# Side-chain changes in a minibinder for an HxlR-type protein

A phenylalanine projects from a helix at the binding site, with leucines, a proline and a cysteine nearby. It belongs to the target, an HTH hxlR-type domain-containing protein from Bacillota, which a 94-residue minibinder meets with its second and third helices. All structures here are computed, so every effect on binding is a prediction rather than a measurement.

Target sequence: MAKGDSGNDKHCSNPGCTVTYALKLIDGKWKLPIICTLGEQTVRYNELKRQIKGITSMMLTSSLKELEECGIVHRKAYNEVPPKVEYSLTKEGMSLTPILFNLGLWGQDLKCNERSE

Starting binder, the first lead: PVEAEARSYVAALREIIAALERLIAGGGADKEADALALLRLYTRAFRTFHRHNVLMEGASPGEKRRLAGIDREYHRTFRRVVRLMRQLERILAQ

Computed backbone of the complex, before any changes:
């Protein structure tokens, strides 16, 4: 009758821990900046690179590939010379933004520990 | 142009506020459409929040002094966005 498994979410030693899985999808230095920069827009590769200060082509390309593979980013390539490639958040990628927004608020409260500005 | 960029983030938050106020005034009459609209507003707010933080972190001490007033206005406006988002969520959860 009682098959509770609610106690395992915090401790991620089990292969099925979904929090650990989710965090891996957006880990590293560049994936969150990419998600933030895309927003609800469609952005060309070179413009995305320009907007993310300090990112190299290698870092941007590998991060976008990983985000595309896990379904967070949609990639559209045009048949042109030179190639034109655009990126946007998928529906799943956009559904992350309230979660990330609130995670950011939680982190801000911890970092600042201030009542006012 | 750091001042102009900083003002643009305050303006973006004010646009988000106006959109939230319109959705709240609608009372959640179309919950599915309003939930999608709220999702898009979260996405815009998240982007604005990130961009403002990057600007402030990259600013020189002199630039930070010049931006201090705009930064205070940003944070006041941002808190209002958060309050309105929570209010709309409560309406949509009914």

## Design 1: R79→Y and V82→L

Q: On binder helix 3, V82 rests against target F101 and L105, while R79 has no lasting target contact. How do R79→Y and V82→L fare?

A: The design ranks lower, and the start remains the current lead. L82 touches only L105, Y79 finds no partner, and binder R40 loses its salt bridge to target E40. Leucine may fit less well beside F101, though either change could be responsible.

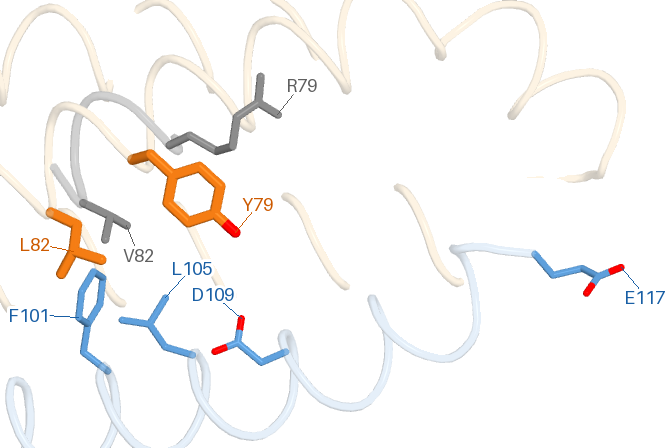
V82→L and R79→Y near target F101, L105, D109 and E117, with old side chains gray, new ones orange and target residues blue. Only one of the repeated predictions is pictured each time, with dashes for its possible hydrogen bonds; some don't hold up in repeat predictions, and the text doesn't count them.

## Design 2: R47→L and F78→L

Q: Binder R47 touches target C36 and hydrogen-bonds to Q51 and the T37 backbone; binder F78 lies against target F101 and L105. What if both become leucine?

A: Predicted affinity is much higher, making this the current lead. L47 keeps only the C36 contact, L78 retains both partners, and binder F49 now reaches target F101, L105 and Q108. A smaller residue at 78 may make room for F49, although the changes are not tested separately.

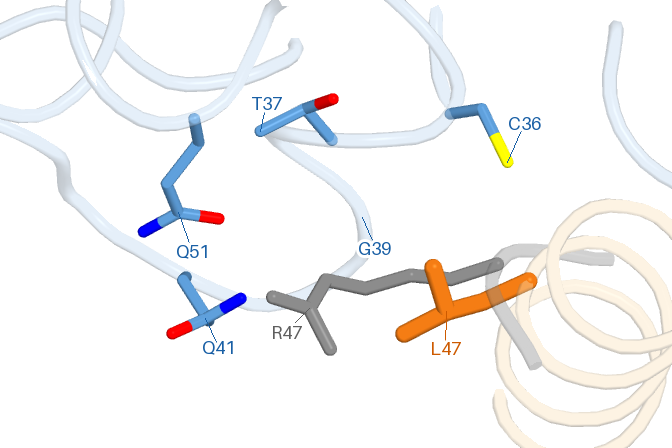
R47→L beside target C36, T37 and Q51.

## Design 3: L47→H and H75→L

Q: Binder L47 sits against target C36, and binder H75 grazes target Q108. What follows from L47→H and H75→L?

A: The pair is predicted to impair binding and is dropped. H47 hydrogen-bonds to the backbone of target C36 and T37, L75 settles against Q108, and binder R44 gains a salt bridge to target E40. These added contacts do not explain the decline.

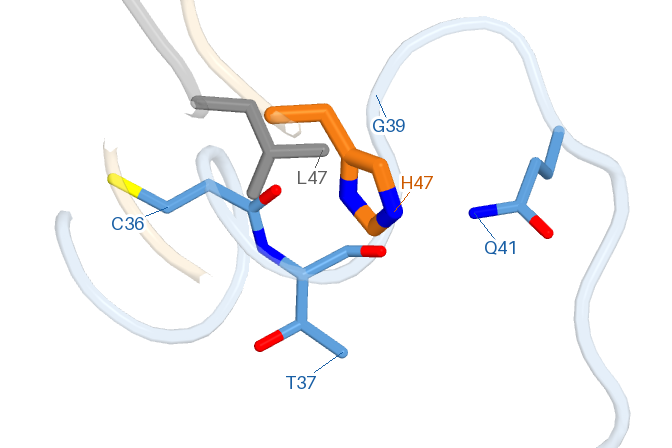
L47→H beside target C36 and T37.

## Design 4: L47→R and R51→F

Q: Binder L47 contacts target C36, while binder R51 only brushes target Q51. What happens with L47→R and R51→F?

A: This design ranks higher and becomes the current lead. R47 touches C36 and hydrogen-bonds to the backbone of target C36 and T37. F51 lies against T37, and binder H50 gains contact with target P33. The new ring may help by covering the threonine's methyl group, though the restored arginine could also contribute.

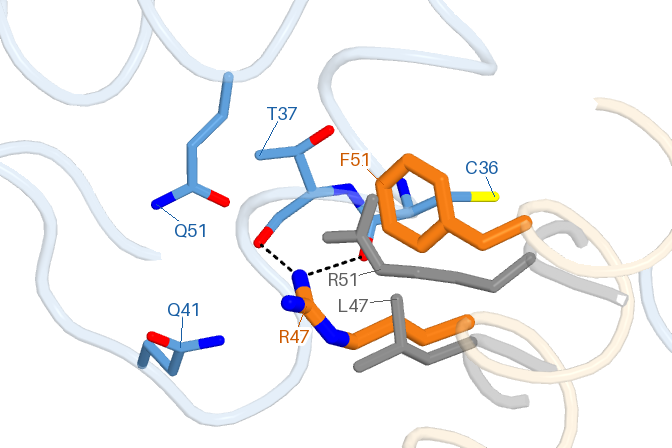
L47→R and R51→F with target C36, T37, Q41 and Q51.

## Design 5: F49→D and F51→A

Q: Binder F49 covers target F101, G104, L105 and Q108, and binder F51 covers target T37. What do F49→D and F51→A do?

A: Predicted affinity is lower, so both phenylalanines stay. Neither new residue holds a target contact, although binder R47 gains a hydrogen bond to target Q41. Charged aspartate probably suits this largely nonpolar patch poorly, and alanine seems too short to reach T37.

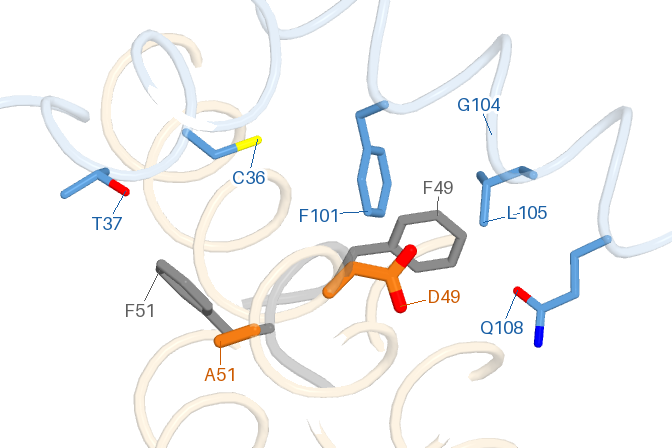
F49→D and F51→A with target T37, F101, G104, L105 and Q108.

## Design 6: R47→H

Q: Binder R47 leans on target C36 and hydrogen-bonds to the backbone there and at T37. How does histidine compare?

A: It ranks about level, and the current lead stands. H47 keeps the backbone bond to C36 and rests against T37. Histidine can also donate a hydrogen bond, which may be enough to replace arginine here.

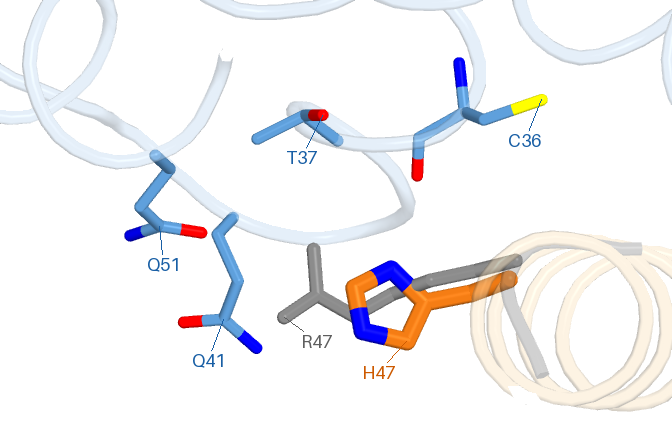
R47→H near target C36, T37, Q41 and Q51.

## Design 7: M85→W

Q: M85, on binder helix 3, touches target F101. What is the effect of tryptophan here?

A: The change is predicted to impair binding severely and is discarded. W85 makes no stable contact with the target. A flexible methionine can bend around F101, whereas the large, rigid indole probably cannot fit the same space.

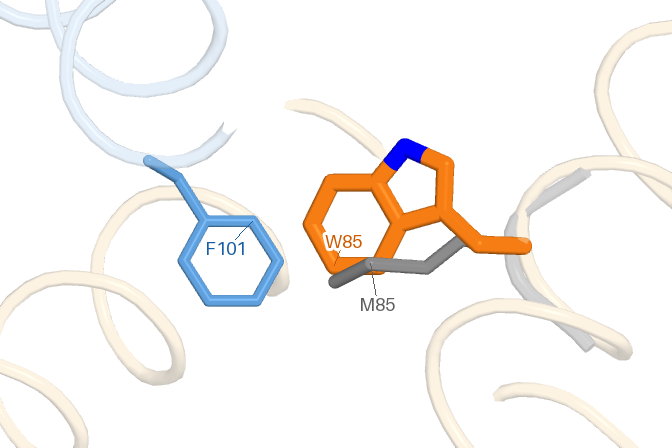
M85→W beside target F101.

## Design 8: A45→L

Q: A45, on binder helix 2, also touches target F101. How does A45→L rank?

A: About the same, so alanine stays. L45 contacts F101, and binder T43 gains a backbone hydrogen bond with target T97. However, binder H50, L78 and M85 lose contact with target P33, F101 and L105, respectively. The gains and losses may cancel.

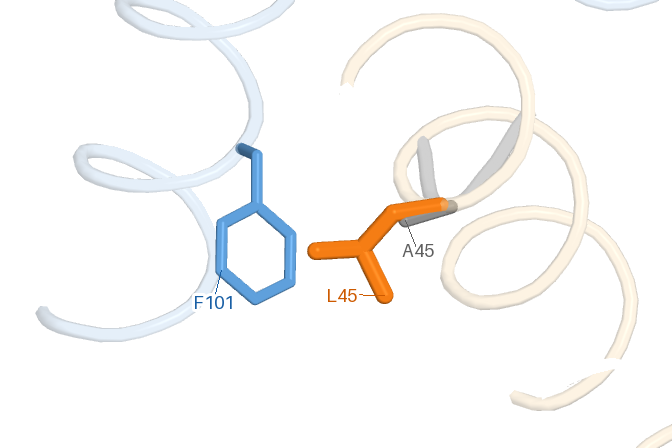
A45→L beside target F101.

## Design 9: F51→L and L78→Y

Q: Binder F51 rests on target T37, and binder L78 on target F101 and L105. What comes of F51→L with L78→Y?

A: Predicted affinity is far lower, and neither change is kept. L51 loses hold of T37. Y78 retains both partners, but binder F46 and F49 come away from F101. An aromatic ring at 78 may crowd its neighbors, consistent with design 2, though the loss at 51 may matter too.

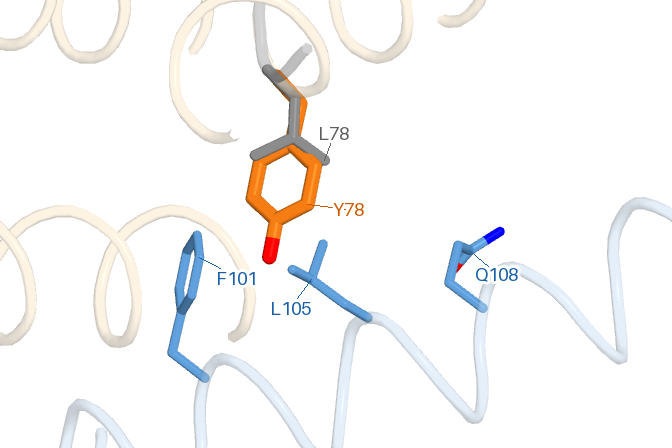
L78→Y with target F101, L105 and Q108.

## Design 10: R44→K

Q: Binder R44 lies against target E40 and forms a salt bridge with it. Does lysine alter the prediction?

A: Predicted affinity is essentially unchanged, and arginine is retained. K44 still touches E40 but lacks the salt bridge. That ion pair seems to add little, as is common where water competes for the charges.

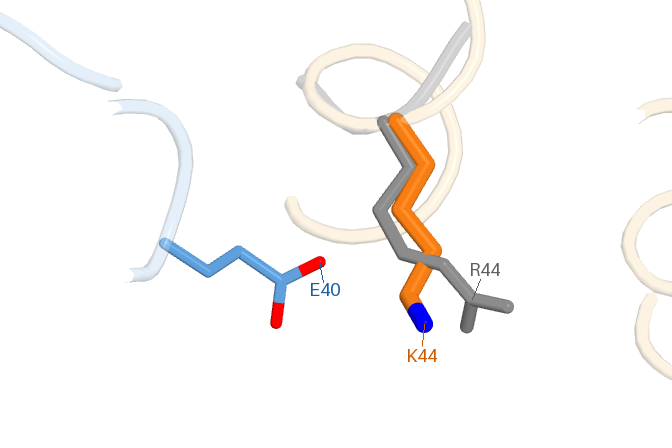
R44→K beside target E40.

## Design 11: F46→R

Q: Binder F46 nestles among target C36, T97, L100 and F101. What happens when arginine takes its place?

A: The design ranks alongside the current lead without replacing it. R46 contacts C36, L100 and F101 and hydrogen-bonds to the L100 backbone, while binder R47 gains a hydrogen bond to target Q51. Arginine's hydrocarbon stem may stand in for the ring while its tip finds a polar partner.

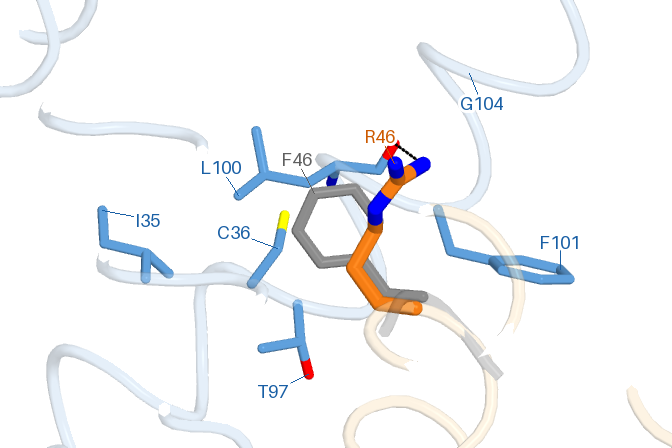
F46→R among target C36, T97, L100 and F101.

## Design 12: Y42→I and A45→W

Q: Binder Y42 lies over target P98 and F101, and binder A45 adjoins F101. How do Y42→I and A45→W fare?

A: They rank far lower and are set aside. No reliable bound arrangement emerges, so the new contacts are unknown. Tryptophan may be too bulky at 45, isoleucine may cover less surface than tyrosine, or both.

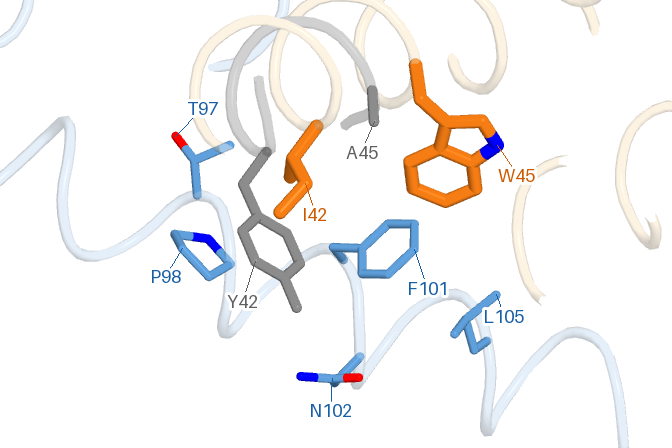
Y42→I and A45→W near target P98, F101 and L105.

## Design 13: F46→V and L78→N

Q: Binder F46 meets target C36, T97, L100 and F101; binder L78 meets target F101 and L105. What results from F46→V and L78→N?

A: Predicted affinity holds roughly steady, and the current lead remains. V46 keeps the same partners, while N78 only skims its own. Binder F49 loses F101 and Q108 on the target, but binder T43 and R47 gain hydrogen bonds with target T97 and Q51, respectively. A smaller residue at 46 might offset looser packing around 78.

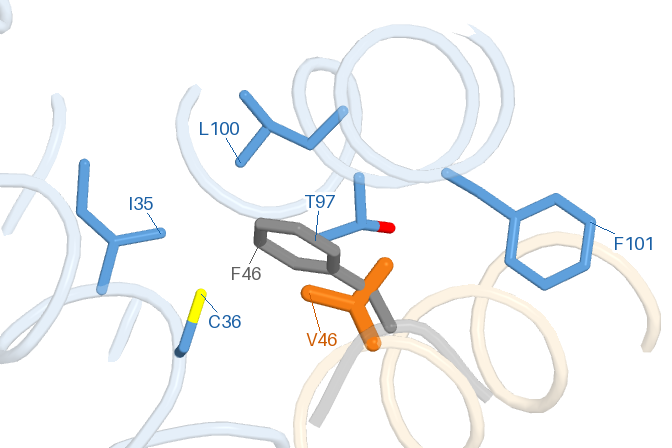
F46→V among target C36, T97, L100 and F101.

## Design 14: F49→L

Q: Binder F49 spans target F101, G104, L105 and Q108. Where does F49→L rank?

A: Roughly even with the current lead, so it is not adopted. L49 reaches only F101 and G104, and binder T43 gains a backbone hydrogen bond with target T97. A smaller hydrophobic side chain appears sufficient here.

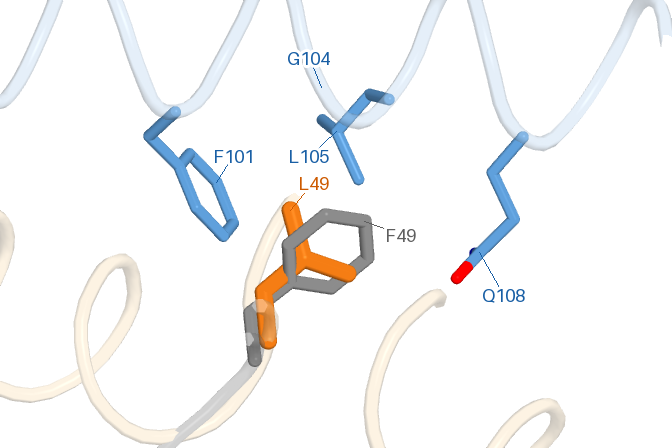
F49→L with target F101, G104, L105 and Q108.

## Design 15: F46→L

Q: Binder F46 still sits among target C36, T97, L100 and F101. What does leucine do here?

A: The change is predicted to improve binding, and this design becomes the current lead. L46 keeps all those partners, and binder R47 gains a hydrogen bond to target Q51. That bond also appears in the level-ranking R46 and V46 designs, so a better fit of leucine's shape is the likelier reason.

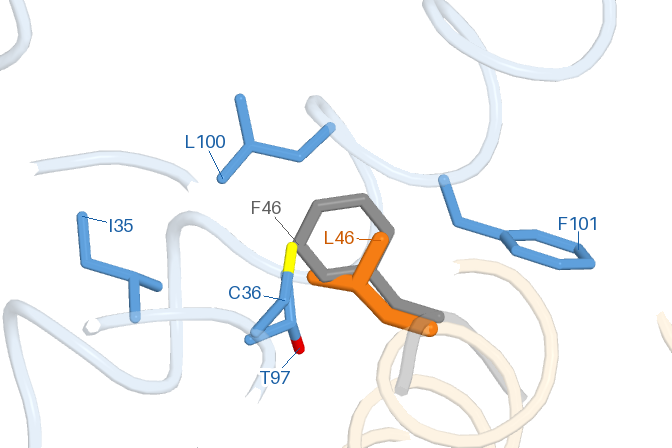
F46→L among target C36, T97, L100 and F101.

## Design 16: R44→M and A45→Q

Q: Binder R44 forms a salt bridge with target E40, and binder A45 touches target F101. What follows from R44→M and A45→Q?

A: Predicted affinity is lower, and both are dropped. Each new residue touches the same partner, but the salt bridge is gone. Binder R47 shifts from target Q51 to G39 and Q41, while binder L78 and M85 lose target L105 and F101, respectively. Since designs 8 and 10 tolerate similar losses, polar glutamine against F101 is a plausible, unproven cause.

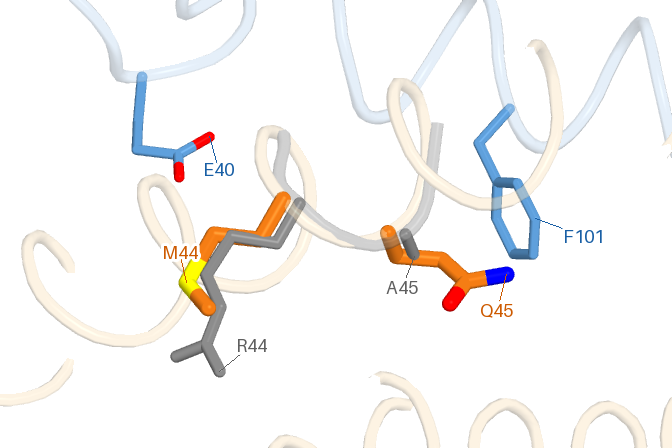
R44→M and A45→Q with target E40 and F101.

## Design 17: R40→H and H75→S

Q: Binder R40 rests against target E40, and binder H75 just reaches target Q108. How do R40→H and H75→S compare?

A: They rank about the same and are not carried forward. H40 hydrogen-bonds to E40 and touches both it and target M94, while S75 has no lasting contact. Both positions seem peripheral, though opposing effects could be hidden.

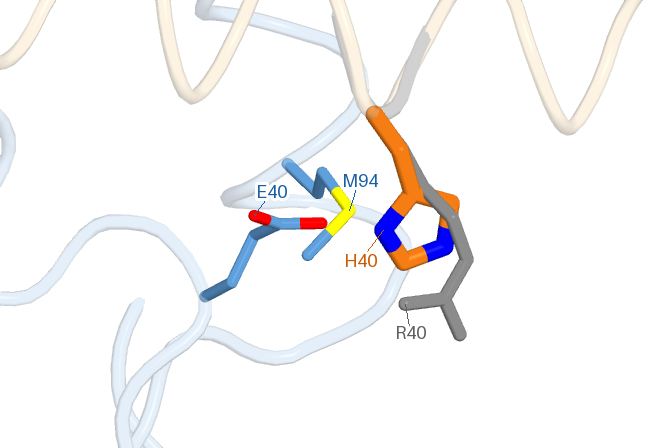
R40→H beside target E40 and M94.

## Design 18: R47→H and E57→D

Q: Binder R47 contacts target C36 and T37 and hydrogen-bonds to Q51 and the T37 backbone; binder E57 forms a salt bridge with target K111. What do R47→H and E57→D bring?

A: Predicted affinity hardly moves, leaving the current lead in place. H47 touches T37 and hydrogen-bonds to the C36 and T37 backbone, the shorter D57 scarcely reaches K111, and binder L39 gains contact with target S95. Histidine again seems an adequate substitute, and the salt bridge looks dispensable.

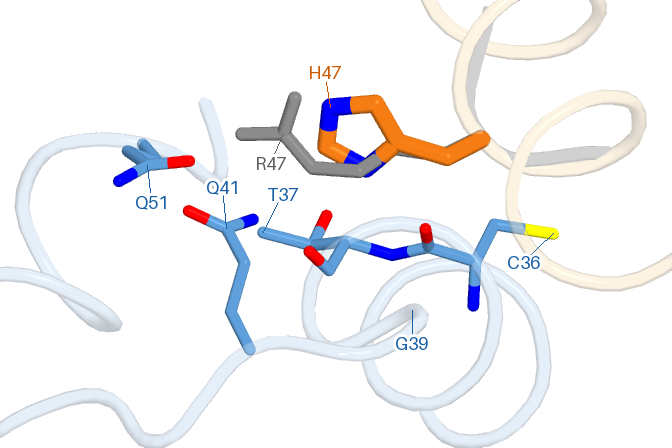
R47→H near target C36, T37 and Q51.

## The resulting binder

Design 15 is the best overall and ranks far higher than the start, from which it differs by F46→L, R51→F and F78→L.

Final sequence: PVEAEARSYVAALREIIAALERLIAGGGADKEADALALLRLYTRALRTFHFHNVLMEGASPGEKRRLAGIDREYHRTLRRVVRLMRQLERILAQ

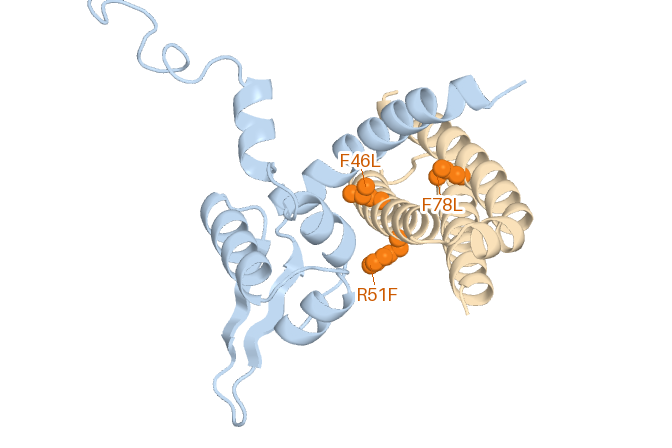
The final complex, with the target pale blue, the binder pale orange and side chains that differ from the start as orange spheres.

## What this target wants from a binder

The predictions favor a closely fitted, nonpolar surround for target F101, built from binder Y42, A45, L46, F49, L78, V82 and M85. Leucine ranks highest at 46 and appears well suited to 78. Position 49 accepts phenylalanine or leucine, 45 accepts alanine or leucine, and 85 prefers flexible methionine to tryptophan.

Near target C36 and T37, the favored designs carry phenylalanine at binder position 51 and arginine or histidine at 47, where either can hydrogen-bond to the target backbone. Salt bridges to target E40 and K111 seem to matter less.

The predictions argue most directly against tryptophan at 85. Paired changes also suggest avoiding an aromatic ring at 78, tryptophan or glutamine at 45, aspartate at 49, leucine at 82, and loss of the rings at 42 and 51. Additional contacts alone do not ensure higher predicted affinity; the models tend to favor side chains that leave their neighbors room to reach the target.